Shaping a nanobody against a DUF2769 domain-containing protein

A glutamate on a helical stretch of the target, a DUF2769 domain-containing protein, sits at the center of this site, with five side chains of the starting nanobody gathered around it. Every effect on binding described here comes from a calculation on modelled structures, and none from an experiment.

Target: MAKVKDTPENLKICLQGNCDKCPSYPEGSGEGLYCARSKSKKPIERKGCNCPECPVWIDNGLSGMYYCIKGSAI

Starting nanobody: QVQLQESGGGLVQAGGSLRLSCAASGSISSNDYMGWYRQAPGKEREFVAAINSIGVAAYADSVKGRFTISRDNAKNTVYLQMNSLKPEDTAVYYCAVLSVRYPLRRYWGQGTQVTVSS

The predicted pose of the binder on its target:
């Protein structure tokens, strides 16, 4: 089961200043909250990762990066 | 805007301790997260610890059990107690405030050098 709940509140945090501003984010995808959902449907190049600077990441005790590549935190 | 002032860095022998402090001034909200990140030469900046407004803390695996983050909300100050220091902990330590306003705002201190000698 994913460690992070897929909630409107978590998605809002993710898409208003974290995932949407991440150097690796696929622009125009409409994707987000990978740590609760699943990996990106688009190919991702590792250009840097904002996950550790995200309130959702911190509150849920996550330690991984690039959830956009590896999918939800288990 | 938020201004951050770090202090407490320095040179210490392996096994020793340091306490970092970071005072925040400006528009600090009760919803803000405070934390510490570090960057060693030639490496990407990495997460160390963060603490939310109600005192719930998160730590990088590499520092768990050795570092303790705390905050004093009355002083808008975050602390990092670093024990059992290792040469691998050598880095510039940056204080951060993550302001959960839309959009999310990130504020960074200037950094303080921590050097751990063997």
């Amino acid at each position: 089961m994913a460690k992070v709940k897929d909630t409107p509140e978590n998605l809002k945090i993710c898409l208003q200043g974290n995932c949407d501003k991440c150097p690796s984010y696929p622009e125009g995808s409409g994707e987000g909250l990978y740590c609760a959902r699943s990996k990106s449907k688009k190919p991702i190049e590792r250009k840097g990762c904002n996950c550790p600077e995200c309130p959702v990441w911190i509150d849920n005790g996550l330690s991984g990066m690039y959830y956009c590549i590896k999918g939800s935190a288990i | 805007q938020v201004q951050l002032q770090e202090s407490g860095g320095g040179l210490v022998q392996a096994g020793g301790s340091l306490r970092l402090s970071c005072a925040a001034s400006g528009s600090i909200s009760s919803n803000d997260y405070m934390g510490w990140y570090r960057q060693a030469p030639g490496k990407e900046r990495e997460f160390v610890a963060a603490i939310n407004s109600i005192g719930v803390a998160a730590y990088a695996d590499s520092v768990k059990g050795r570092f303790t983050i705390s905050r004093d909300n009355a002083k808008n100050t975050v602390y990092l107690q670093m024990n059992s220091l290792k040469p691998e902990d050598t880095a510039v330590y940056y204080c951060a405030v993550l302001s959960v306003r839309y959009p999310l705002r990130r504020y960074w201190g200037q950094g303080t050098q921590v050097t751990v000698s063997s």

Numbering runs sequentially along each chain, without an antibody scheme. The glutamate is the target's Glu53, which forms salt bridges with the binder's Arg45 and Arg106. Beside it, the target offers nonpolar Pro52, Pro55, Trp57 and Ile58, acidic Asp59, and a loop spanning Gln16 to Asn18. Substitutions are always in the binder, and each trial is compared with the reference, the best design so far.

Trial 1 makes Leu98→Phe and Val100→Thr in CDR3, and predicted affinity is lower. In the reference these residues rest on the target's Glu53 and Pro55, respectively. The variant has no reliable pose, so crowding by the new ring is only a possibility.

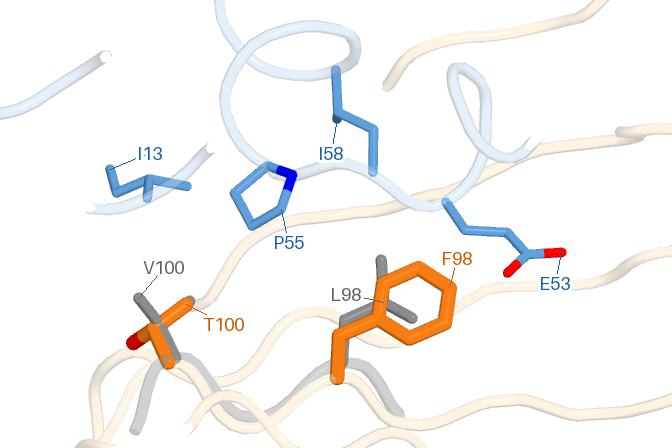
Leu98→Phe and Val100→Thr near target Glu53 and Pro55, with old side chains gray, new ones orange and target residues blue. The close-ups each come from a single predicted structure, whose polar contacts are dashed; the description keeps to bonds found in a majority of the models.

In trial 2, Tyr102→Lys in CDR3 is predicted to be strongly deleterious. The tyrosine lies against the target's Lys12, Ile13 and Gln16. Lysine removes that flat surface and brings a positive charge near another, which may explain why no convincing complex forms.

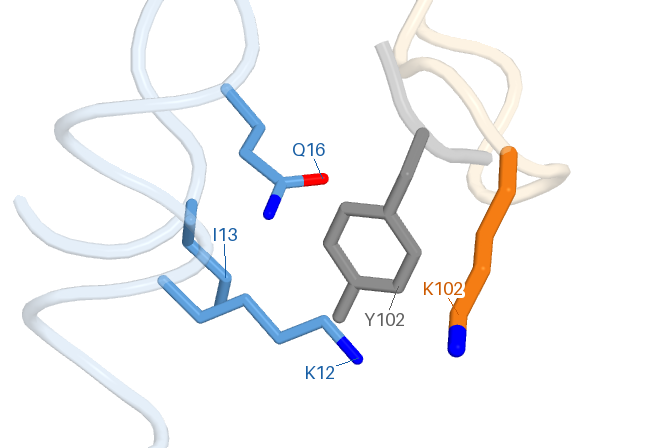
Tyr102→Lys laid onto the reference pose, with target Lys12, Ile13 and Gln16.

Trial 3 combines Leu98→Tyr, Tyr102→Ser and Pro103→Val, and is predicted to bind far worse. It adds bulk by the target's Glu53, removes the ring by Ile13, and replaces a proline that only grazes the target but may stiffen CDR3. The pose is too uncertain to separate these effects.

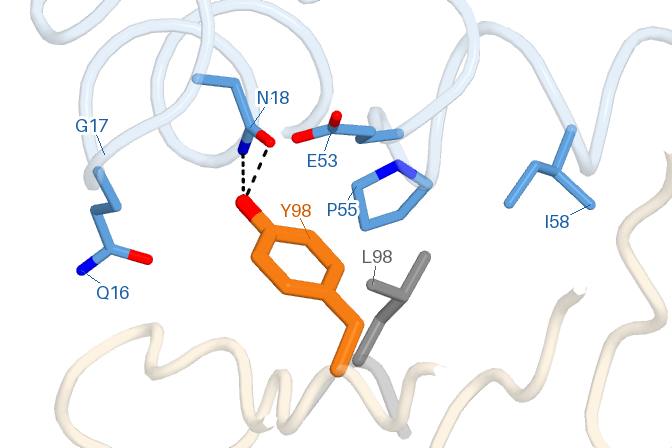
Leu98→Tyr near target Glu53, Pro55 and Ile58.

Trial 4, with Tyr33→Val in CDR1 plus Pro103→Leu and Leu104→Phe in CDR3, is computed to be very unfavorable. The binder's Tyr33 covers the target's Pro55 and Ile58 while hydrogen bonding to Asp59. Valine has neither the reach nor the hydroxyl for this, though any of the three changes could account for the unsettled pose.

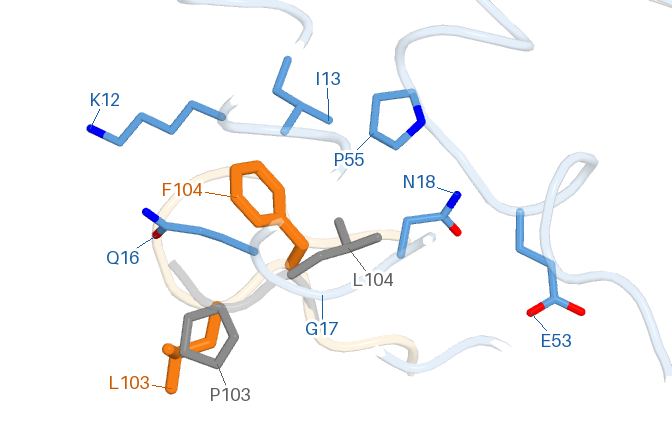
Leu104→Phe and Pro103→Leu laid onto the reference pose, near target Gln16, Gly17 and Pro55.

With Tyr33→Gly, Leu98→Lys and Leu104→Ile in trial 5, predicted affinity is much lower. Lysine could in principle pair with the target's Glu53, but glycine gives up all of the tyrosine's side-chain contacts, and no dependable pose emerges.

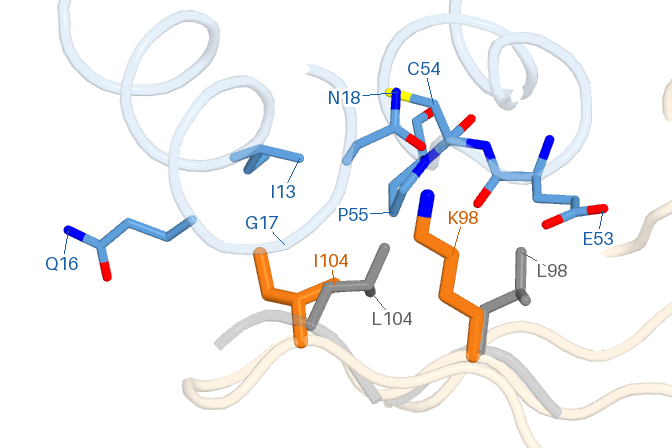
Leu104→Ile and Leu98→Lys laid onto the reference pose, near target Gly17, Glu53 and Pro55.

Trial 6 pairs Tyr33→Leu with Leu104→Tyr and is predicted to be highly deleterious. Leucine at 33 cannot hydrogen bond to the target's Asp59. Meanwhile a larger ring replaces Leu104, which touches the target's Gly17 and Pro55 and makes a backbone-to-backbone hydrogen bond with Gln16. The new contacts cannot be modelled with confidence.

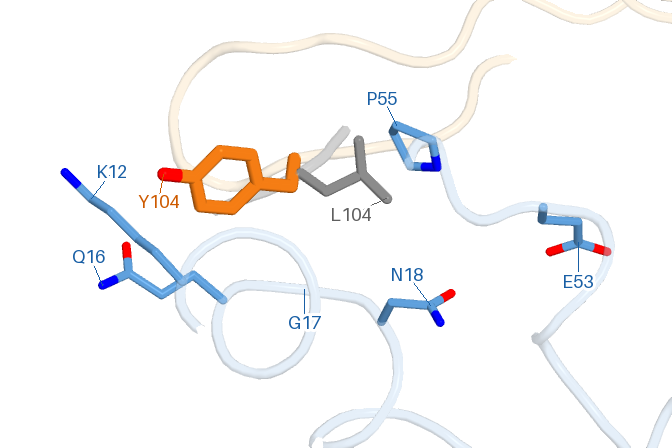
Leu104→Tyr laid onto the reference pose, near target Gln16, Gly17 and Pro55.

Trial 7 introduces Asn52→Phe in CDR2 with Pro103→Leu and Leu104→Arg, and is computed to be strongly unfavorable. The binder's Asn52 sits just within reach of the target's Asp59, a poor neighbor for a nonpolar ring. With CDR3 also altered and no firm pose, the cause stays open.

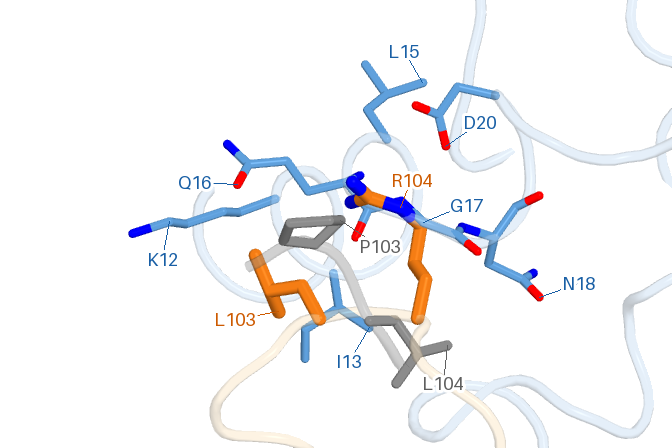
Leu104→Arg and Pro103→Leu laid onto the reference pose, near target Gln16, Gly17 and Asn18.

In trial 8, Ala58→Phe in CDR2 joins Leu98→Ile and Val100→Thr, and predicted affinity is higher. Where alanine scarcely reaches the target's Ile58, phenylalanine lies across it and Asp59. Ile98 contacts the target's Pro55 as well as Glu53, while Thr100 makes no lasting contact. The binder's Asn52 gains a hydrogen bond to Asp59, and Leu104 reaches the target's Ile13. Both salt bridges to Glu53 disappear, suggesting that closer packing can outweigh them. No single substitution can be credited, and all three enter the reference.

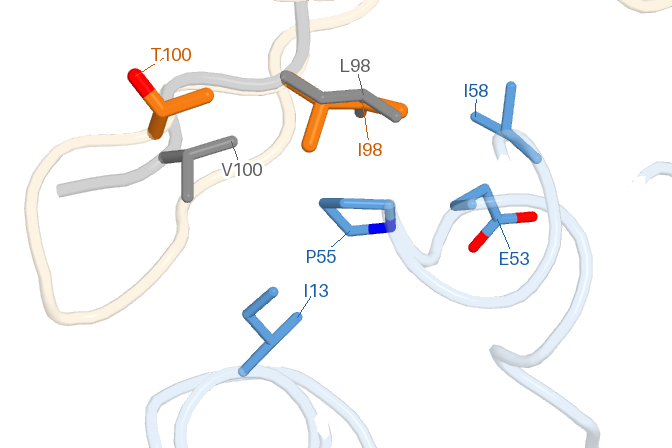
Leu98→Ile and Val100→Thr near target Glu53, Pro55 and Ile58.

Trial 9 makes Ala50→Gly and Asn52→Arg in CDR2, along with Ile98→Thr, and is predicted to bind much worse. Glycine removes a methyl group from against the target's Ile58, and threonine offers Pro55 less nonpolar surface. Arginine complements Asp59 in charge but may be too long here; no trustworthy pose is available to check.

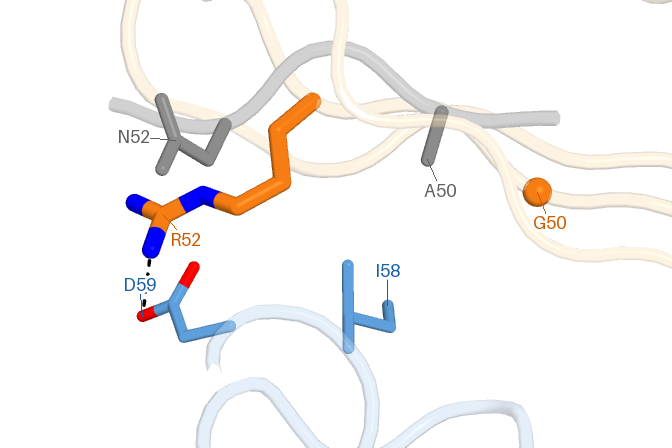
Asn52→Arg and Ala50→Gly beside target Ile58 and Asp59.

Tyr102→Phe, Pro103→Glu and Leu104→Asp, in trial 10, are computed to be very unfavorable together. The binder shifts, leaving Phe102 and Glu103 only brushing the target's Gln16 and Lys21, respectively. Asp104 keeps none of leucine's contacts, including the backbone bond, and Asn52 loses its bond to the target's Asp59. A carboxylate probably fits poorly by the target's nonpolar Ile13 and Pro55.

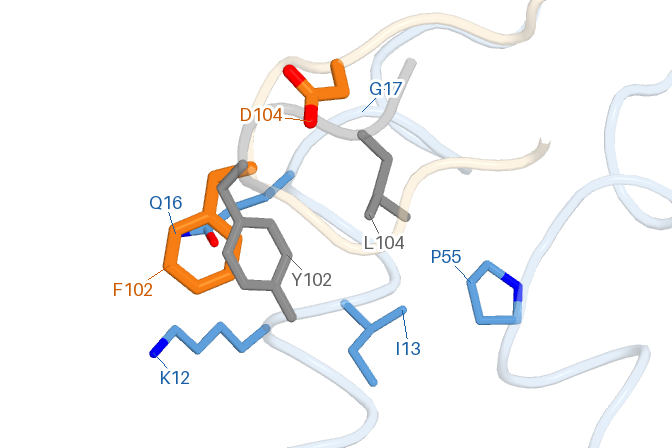
Leu104→Asp and Tyr102→Phe near target Ile13, Gln16 and Pro55.

Trial 11 takes Tyr102→Phe alone, which is predicted to be beneficial and joins the reference. The ring still lies on the target's Lys12, Ile13 and Gln16, so the contacts do not explain the gain. The hydroxyl appears dispensable, and the previous loss likely came from the two acidic residues.

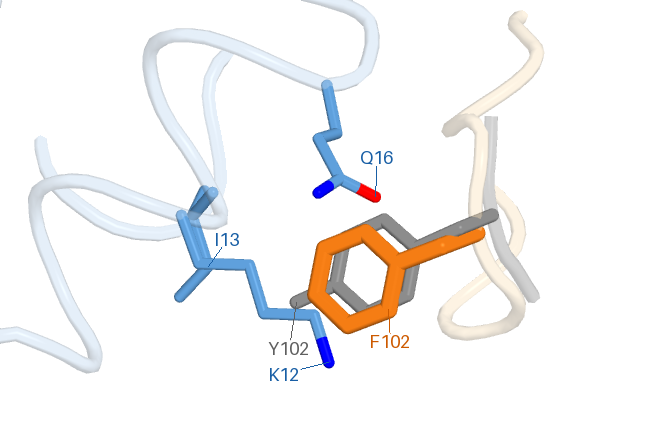
Tyr102→Phe against target Lys12, Ile13 and Gln16.

Trial 12, with Pro103→Asp, Leu104→Tyr and Arg105→Gln in CDR3, is predicted to bind worse. Asp103 hydrogen bonds to the target's Gln16, framework Glu44 bonds to the target's Tyr66, and Phe58 reaches the target's Gly61. Position 105 makes no steady contact either way. However, Tyr104 lacks the backbone bond to Gln16 despite packing there, and Phe102 loses its contacts. Added contacts evidently need not repay those displaced.

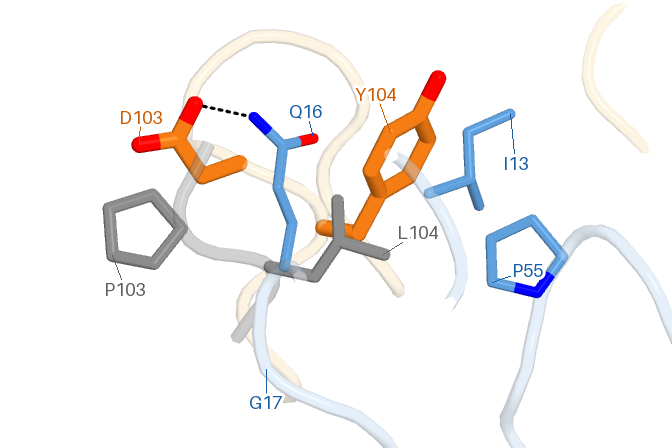
Leu104→Tyr and Pro103→Asp near target Ile13, Gln16 and Pro55.

For Ile98→Trp and Leu104→Thr in trial 13, predicted affinity is far lower, with no credible pose. Tryptophan may overfill the space by the target's Glu53 and Pro55. Each design with an aromatic residue at 98 has lost ground, though always alongside other changes.

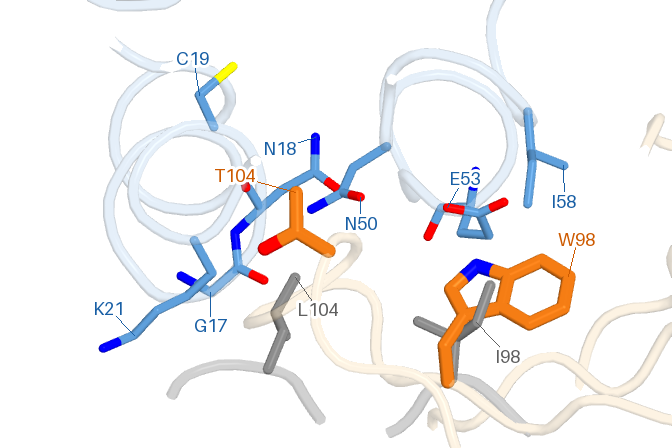
Leu104→Thr and Ile98→Trp laid onto the reference pose, near target Gly17, Asn18 and Glu53.

Trial 14 makes Leu104→Gly alone and is predicted to be neutral, so the reference stands. Leucine's packing on the target's Ile13, Gly17 and Pro55 goes, as do the contacts of Phe102. Yet the backbone bond to Gln16 survives, and the binder's Pro103 settles against that glutamine. This suggests that the backbone at 104 matters more than the side chain.

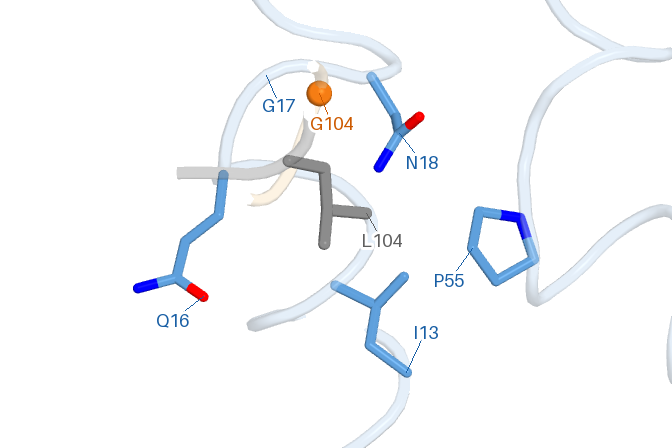
Leu104→Gly near target Ile13, Gln16, Gly17 and Pro55.

Trial 15 couples Leu104→Gly with Arg106→Lys in CDR3, and the pair is computed to be favorable. Lysine keeps arginine's hydrogen bonds to the target's Asn18 and Gly17 backbone, and its packing on Glu53, but gives up packing on Asn18 and a bond to the Glu53 backbone. Gly104 keeps its backbone bond, and Pro103 again meets Gln16 as Phe102 lets go. The binder's Glu44 bonds to the target's Tyr66, and Phe58 reaches Gly61. Since glycine alone changed little, lysine seems to supply the gain in this setting, perhaps by letting the binder seat differently. Both substitutions carry forward.

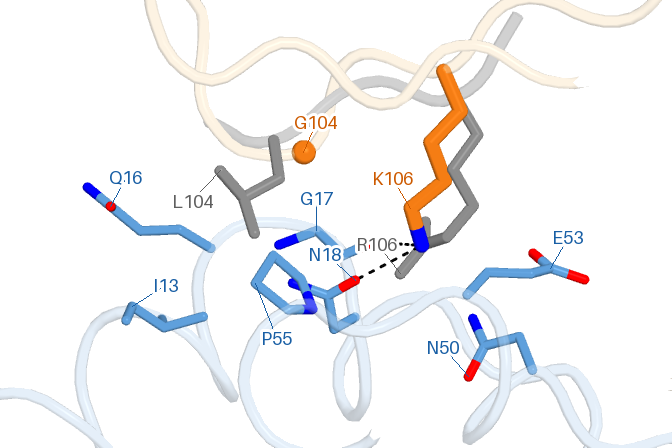
Arg106→Lys and Leu104→Gly near target Gln16, Gly17, Asn18 and Glu53.

In trial 16, Asn52→Leu is predicted to be strongly deleterious. Leucine is similar in size but cannot hydrogen bond to the target's Asp59, and it finds no stable contact. The binder's Tyr33, Ala50 and Phe58 lose packing on the target's Asp59, Ile58 and Gly61, respectively, while Thr100 gains Pro55. The asparagine's bond apparently helps hold its neighbors in place.

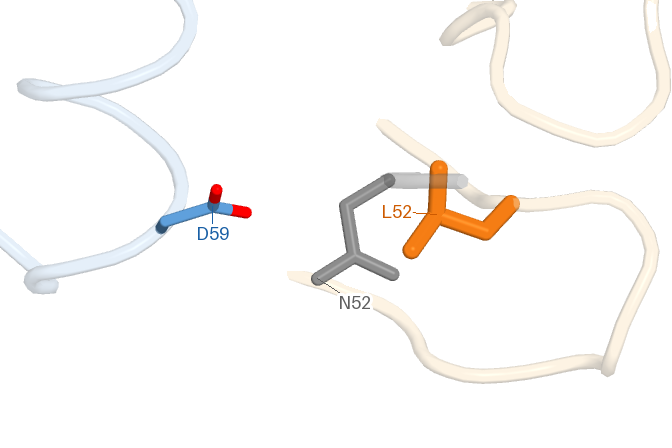
Asn52→Leu beside target Asp59.

Trial 17, Tyr33→Glu with Phe58→Trp, is predicted to bind far worse. Glutamate trades a hydrogen bond to the target's Asp59 for likely repulsion, and tryptophan may be too large against the target's Ile58 and Gly61. Without a reliable pose, neither can be singled out.

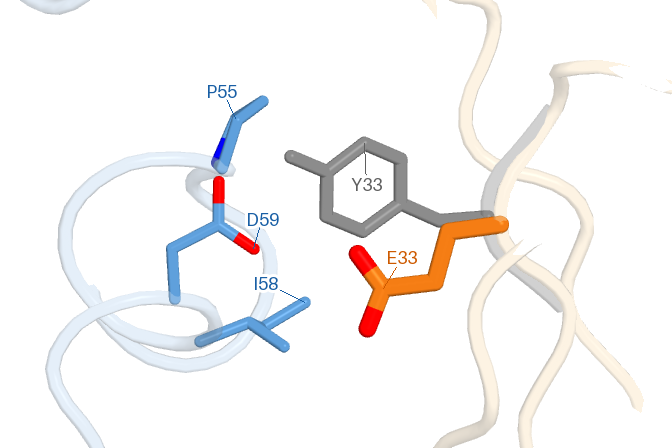
Tyr33→Glu laid onto the reference pose, near target Pro55, Ile58 and Asp59.

With Phe58→Ala, Pro103→Tyr and Gly104→Tyr in trial 18, predicted affinity is much lower. Alanine touches the target's Trp57 in place of Ile58, Asp59 and Gly61. Tyr103 still meets the target's Gln16, but Tyr104 again lacks the backbone bond, packing on Ile13 and Pro55 instead. Framework Tyr37 loses packing on the target's Pro52, and Glu44 loses its bond to Tyr66, so the cost seems spread across the interface.

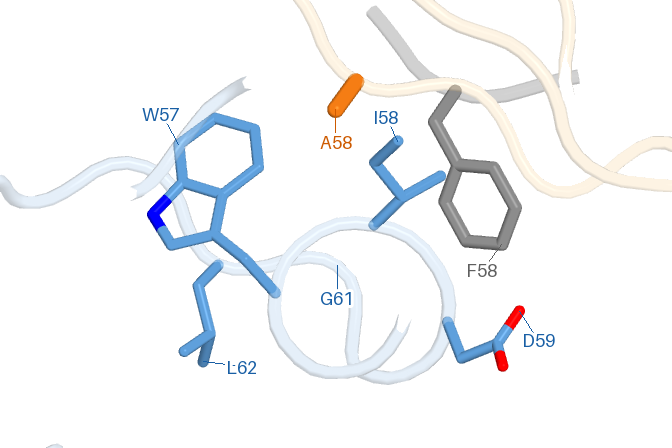
Phe58→Ala near target Trp57, Ile58, Asp59 and Gly61.

The best design is that of trial 15, carrying Ala58→Phe, Leu98→Ile, Val100→Thr, Tyr102→Phe, Leu104→Gly and Arg106→Lys. Its interface is modelled with confidence, and it is predicted to bind far better than the start.

Final nanobody: QVQLQESGGGLVQAGGSLRLSCAASGSISSNDYMGWYRQAPGKEREFVAAINSIGVAFYADSVKGRFTISRDNAKNTVYLQMNSLKPEDTAVYYCAVISTRFPGRKYWGQGTQVTVSS

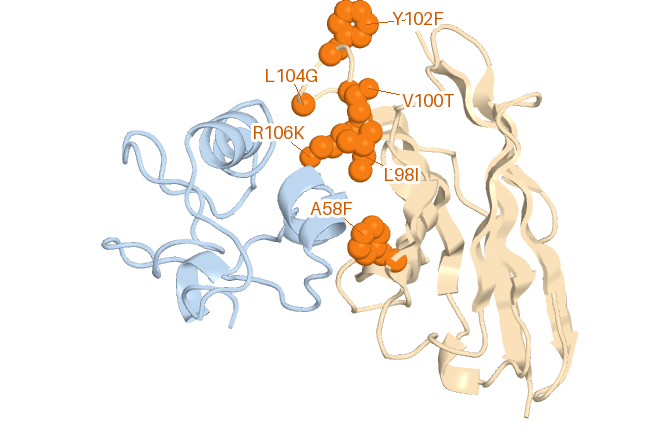
The whole final complex, target pale blue and binder pale orange, with side chains that differ from the start as orange spheres.

The predictions favor a binder that covers the target's Pro55 and Ile58 while donating hydrogen bonds to Asp59. That means tyrosine at binder position 33 and asparagine at 52, with alanine at 50 and phenylalanine at 58 alongside. Around the target's Glu53 they favor a compact aliphatic residue at 98, with no apparent need for a salt bridge. Framework Tyr37 and Trp108 also pack there, while Phe47 and Glu44 meet the target's Trp57 and Tyr66. Along the target's Gln16 to Asn18 loop, they favor proline at 103, a backbone hydrogen bond from 104, where glycine suffices, and lysine at 106. Phenylalanine is preferred at 102, although it ends without steady contacts.

The clearest things to avoid, each tested singly, are leucine at 52 and lysine at 102. Less certainly, because they came in combinations, the predictions disfavor replacing Tyr33 or Pro103, an aromatic ring at 98, and bulky or charged side chains at 104.